A tryptophan on a helix of the target, bacterial pyridoxamine 5'-phosphate oxidase, is the landmark of this site, and a 92-residue minibinder is modelled around it. Every structure here is computed rather than measured, and every effect comes from comparing predicted interfaces.

Target sequence: MGEPRITSGPWDSEAIMDFLESTHIPMRLASNGASGPLVQSLWFLVEGGNLWCATQETSLLAQRITRDARVGFEIAGDHPPYRGVRGTGIATILPEDARRVLPTLIERYQGAERTHLSEWLLSRLEREVAIRIAPSTFTSWDYSGRMRS

Starting binder: MTVAQKVYKRIEEEFGPYLVSKNEPPLESLAFYLDEDLITEDRVVLKAKNTKTGEIATAIFDKNGITITGEAKQFYFLEMIVNQADLEEFYL

That tryptophan is W120. In the starting design, the binder's first two helices gather around it, while the binder's first strand rests against the target's L117. Each round makes one mutation in the baseline, meaning the best design so far.

## Round 1: L92→N

The binder's last residue, L92, lies against the target's L38. With asparagine there, the design is predicted to bind far worse, and the leucine stays. No reliable pose emerges, possibly because a polar amide is a poor partner for a leucine side chain.

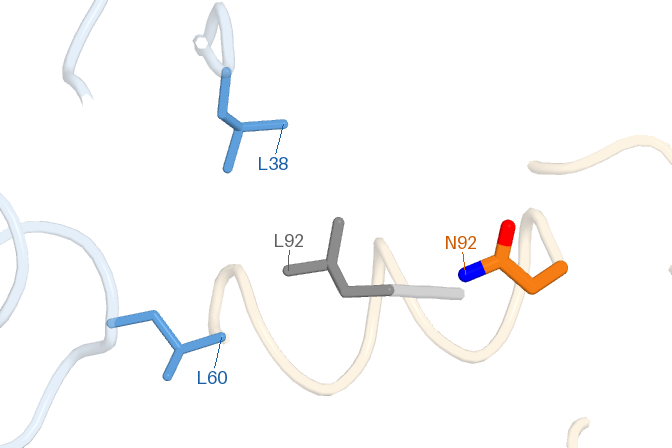
L92→N overlaid on the baseline pose, with the old side chain gray, the new one orange, and target residues L38 and L60 blue. The close-ups each come from a single predicted structure, whose polar contacts are dashed; a bond that most other predictions lack is treated as absent in the text.

## Round 2: A85→Y

A85, on the binder's second helix, sits against the target's W120. Tyrosine comes out far behind in the prediction and is dropped. The binder can no longer be placed with confidence, which suggests that a bulky ring has no room where the helix approaches the tryptophan.

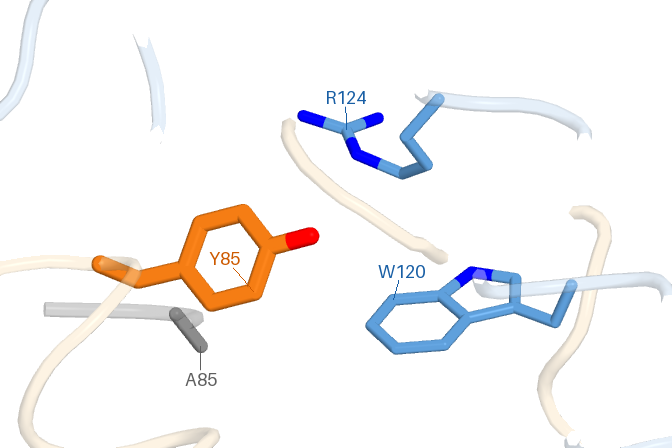
A85→Y beside target residues W120 and R124.

## Round 3: F32→M

F32 reaches from the binder's first strand to the target's L117. The methionine variant underperforms badly in silico, so F32 remains. Its pose is uncertain. Methionine is also hydrophobic, but its flexible, unbranched chain may support the strand or the contact less well.

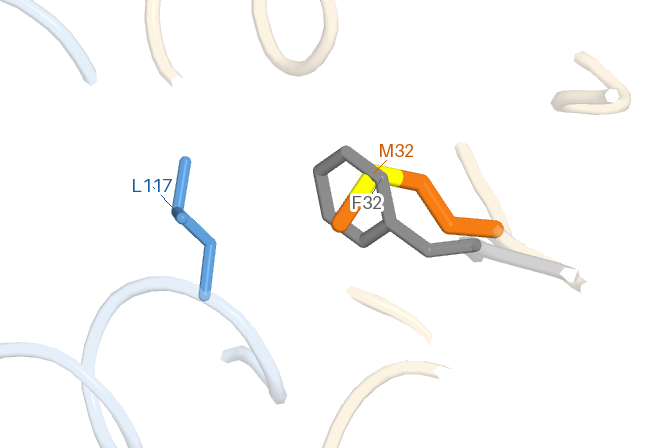
F32→M overlaid on the baseline pose, with target residue L117.

## Round 4: I81→L

I81, on the binder's second helix, touches the target's L117 and W120. Leucine outperforms it in silico and enters the baseline.

L81 keeps only the W120 contact, while the binder's F15 now reaches L117. Further along, binder D86 meets target S59 and binder E88 hydrogen-bonds to target Q40, although binder N83 loses its bond to the backbone of target S41. Leucine suits helices better than isoleucine does, and its shape may let the binder settle differently.

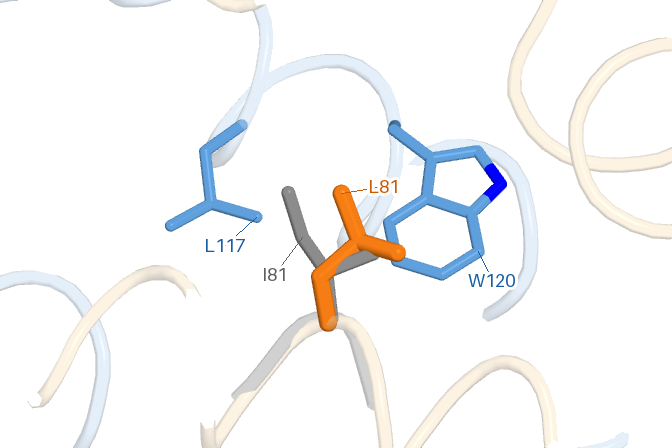
I81→L with target residues L117 and W120.

## Round 5: L81→Y

The binder's new L81 leans on the target's W120. Putting tyrosine in its place leaves the design far behind in the prediction, and leucine is retained. There is no dependable pose to inspect, but a large ring with a hydroxyl probably overfills this hydrophobic spot.

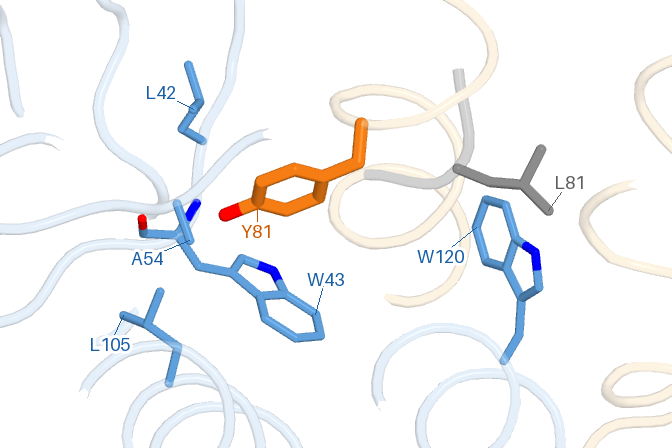
L81→Y overlaid on the baseline pose, among target residues L42, W43, A54, L105 and W120.

## Round 6: F15→I

F15, on the binder's first helix, contacts the target's L117 and W120. Isoleucine is predicted to bind about as well, leaving the baseline unchanged. I15 holds W120 but not L117. Binder E28 also loses its hydrogen bond to target H116, and binder L30 parts from target T115. A smaller hydrophobic group against the tryptophan appears sufficient.

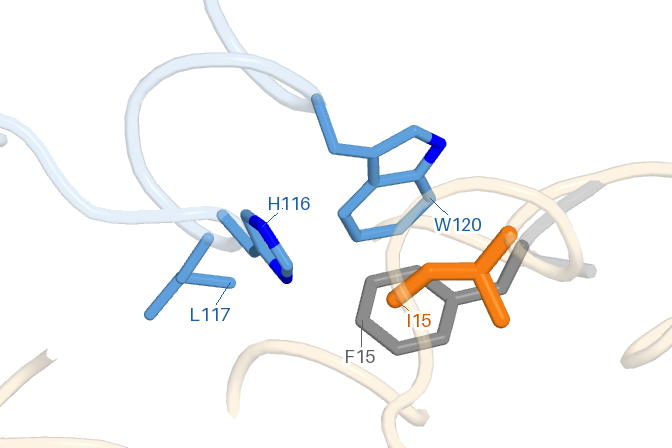
F15→I near target residues H116, L117 and W120.

## Round 7: S29→A

In a binder loop, S29 hydrogen-bonds to the target's E113. Alanine underperforms in silico and is not kept. A29 only grazes the glutamate, and the likely cost is the missing hydroxyl, since a methyl group cannot donate a hydrogen bond.

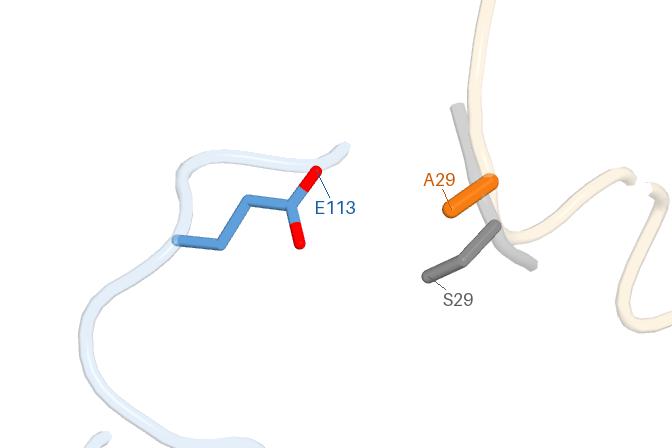
S29→A opposite target residue E113.

## Round 8: F15→Y

This mutation adds a hydroxyl to the binder ring that touches the target's L117 and W120. Predicted binding is far worse, so phenylalanine stays.

Y15 retains W120 and loses L117. Binder Y18 gains a hydrogen bond to target S123, but binder E88 loses its bond to target Q40, and binder L30 leaves target T115. Isoleucine gives up L117 without penalty, so the likelier problem is fitting a polar hydroxyl into hydrophobic surroundings.

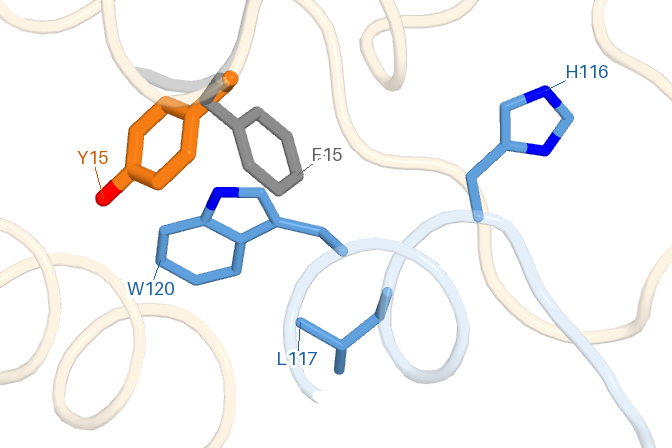
F15→Y with target residues H116, L117 and W120.

## Round 9: F75→R

F75, on the binder's second helix, makes only glancing contact with the target's R28. Arginine comes out ahead in the prediction and is carried forward. R75 forms a salt bridge with target D78. Meanwhile, binder E88 rests against target Q40, and binder L30 loses target T115. The gain plausibly comes from exchanging an underused ring for a complementary charge.

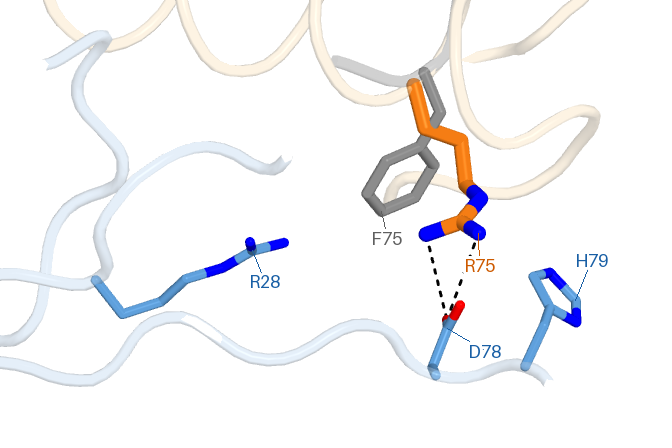
F75→R near target residues R28, D78 and H79.

## Round 10: E28→G

The binder's loop residue E28 lies along the target's T115 and H116, hydrogen-bonding to the H116 backbone. The glycine variant is predicted to bind better and becomes the baseline.

G28 merely brushes target E113 and R114, but its binder neighbour L27 now settles onto target R114, T115 and H116. Glycine's backbone freedom may let the loop rearrange, so that removing one side chain brings another into play.

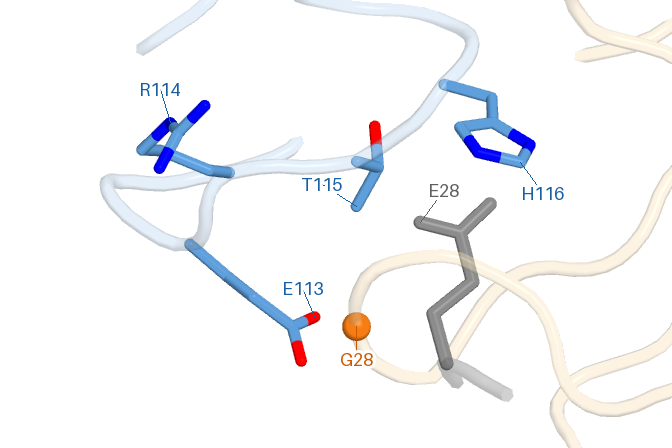
E28→G alongside target residues E113, R114, T115 and H116.

## Round 11: M80→R

M80, on the binder's second helix, nestles against the target's W43 and L121. Arginine comes out roughly level in the prediction, and methionine remains.

R80 keeps W43 and trades L121 for a salt bridge with target E128. Binder Q84 gains packing against target R124, while binder F15 loses target L117 and binder Y76 loses target I25 and a backbone hydrogen bond to W43. The gains and losses may cancel.

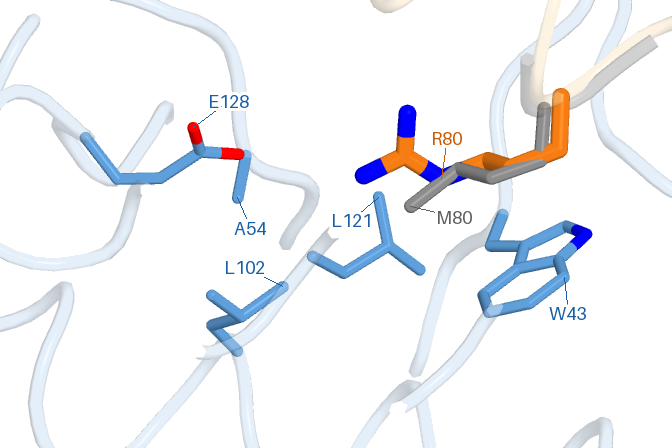
M80→R among target residues W43, A54, L102, L121 and E128.

## Round 12: L81→K

Lysine replaces the binder leucine that abuts the target's W120. The variant underperforms by a wide margin in silico and is discarded. No convincing pose is found, probably because burying a charge beside the tryptophan costs too much.

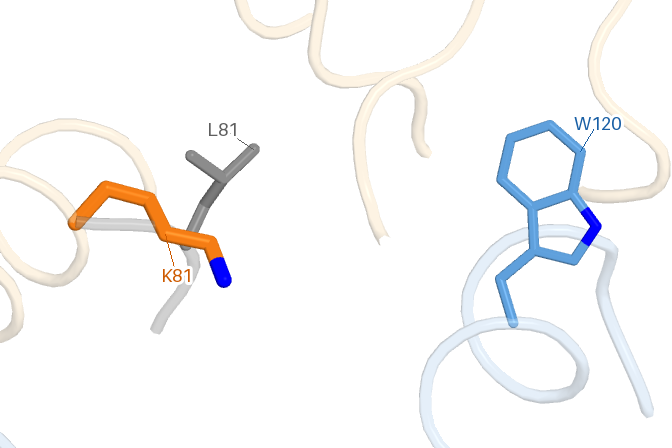
L81→K next to target residue W120.

## Round 13: F32→I

The binder's F32 still covers the target's L117. Isoleucine performs about equally in silico, so the baseline stands. I32 preserves that contact, though binder Y18 loses a backbone hydrogen bond to target H116. An aromatic ring seems unnecessary here. Unlike methionine, isoleucine is branched and strongly favors strands, which may explain the difference.

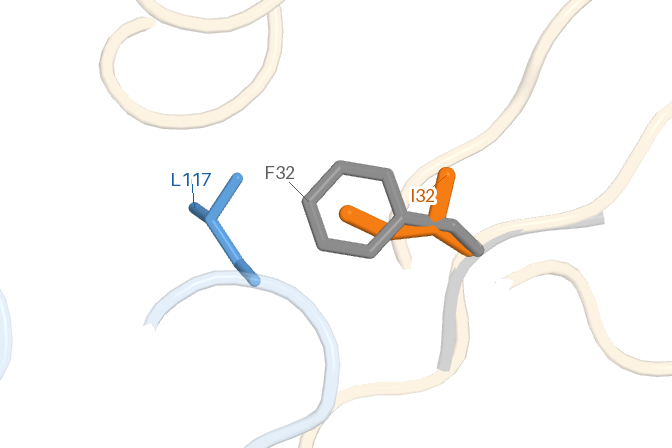
F32→I against target residue L117.

## Round 14: L27→V

L27, in the binder loop, touches the target's R114, T115, H116 and E119 and makes a backbone hydrogen bond to H116. Predicted binding hardly changes with valine, and leucine is kept. V27 gives up only E119, while binder F15 loses target L117. The shorter side chain apparently preserves what matters.

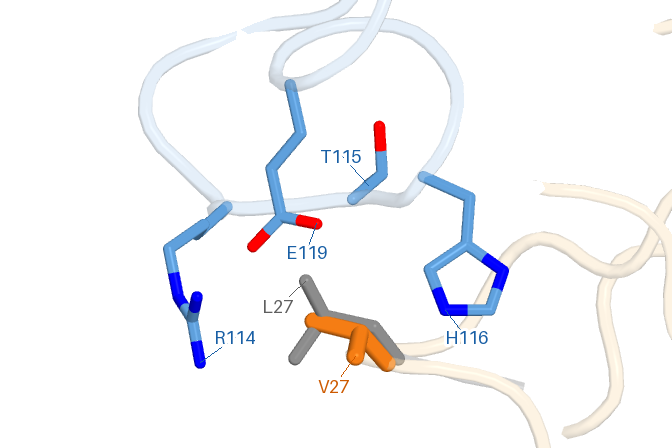
L27→V with target residues R114, T115, H116 and E119.

## Round 15: E88→D

E88, on the binder's third helix, both rests on and hydrogen-bonds to the target's Q40. Aspartate roughly ties in the prediction and is not adopted. D88 keeps the hydrogen bond without the packing, suggesting that glutamate's extra length adds little.

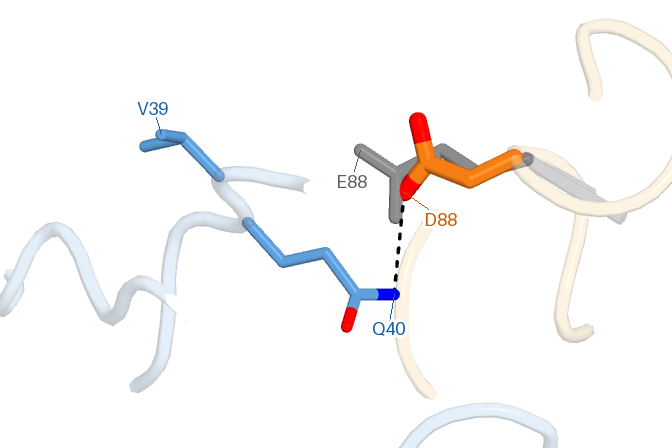
E88→D beside target residues V39 and Q40.

## Round 16: E79→P

From the binder's second helix, E79 forms a salt bridge with the target's R28 and touches its S41. Proline is predicted to bind worse, so glutamate stays. P79 still meets S41, but the salt bridge is gone. Proline may also strain the helix, and this mutation cannot separate the two effects.

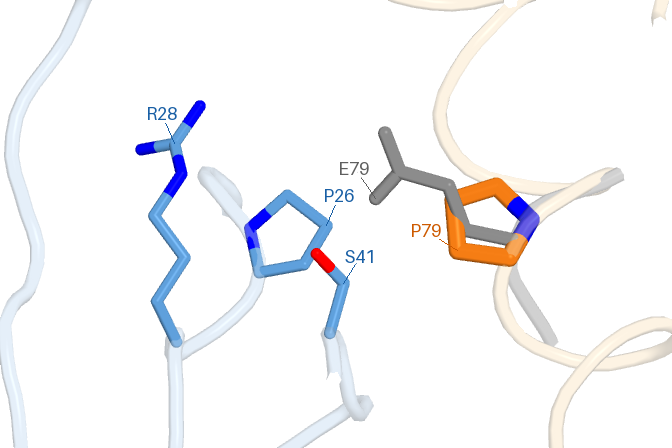
E79→P near target residues P26, R28 and S41.

## Round 17: M80→K

Here lysine takes the place of the binder methionine lying against the target's W43 and L121. The two perform much alike in silico, and M80 remains. K80 keeps both contacts, presumably through its hydrocarbon stem. Binder Y76 loses its backbone bond to W43, and binder Q84 exchanges a hydrogen bond with target R124 for packing.

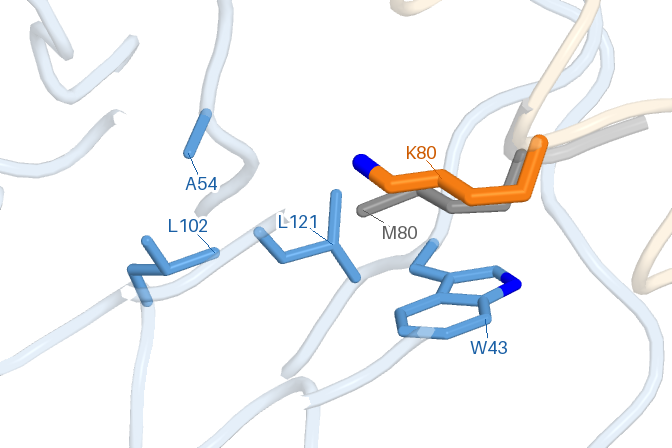
M80→K among target residues W43, A54, L102 and L121.

## The resulting design

The best design of the series carries E28→G/F75→R/I81→L. It is predicted to bind far better than the start, and its interface is modelled with confidence.

Final binder: MTVAQKVYKRIEEEFGPYLVSKNEPPLGSLAFYLDEDLITEDRVVLKAKNTKTGEIATAIFDKNGITITGEAKQRYFLEMLVNQADLEEFYL

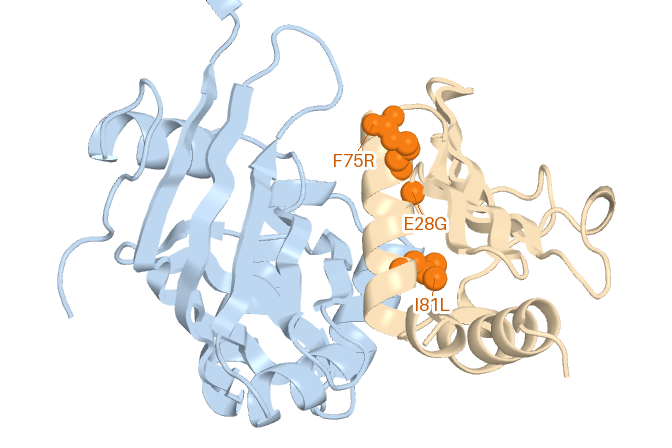
The whole final complex, with the target pale blue, the binder pale orange, and the side chains that differ from the start as orange spheres.

## What the target wants

The predictions favor closely fitted hydrophobic side chains around the target's W120 and L117. On the binder, that means leucine at 81, a small alanine at 85, and phenylalanine or isoleucine at 15 and 32. Binder position 80, against target W43, is more forgiving: methionine, lysine and arginine all serve, perhaps because each is long and flexible.

Around that core, the predictions favor complementary charges, with binder R75 facing target D78 and binder E79 facing target R28. The binder loop does best with leucine or valine at 27, glycine at 28, and serine at 29 to bond with target E113. Either acidic residue suits binder position 88, and leucine is preferred at 92, beside target L38.

The binder substitutions to avoid are tyrosine at 15, 81 or 85, lysine at 81, methionine at 32 and asparagine at 92, all of which carry large predicted penalties. Alanine at 29 and proline at 79 cost less but are also disfavored.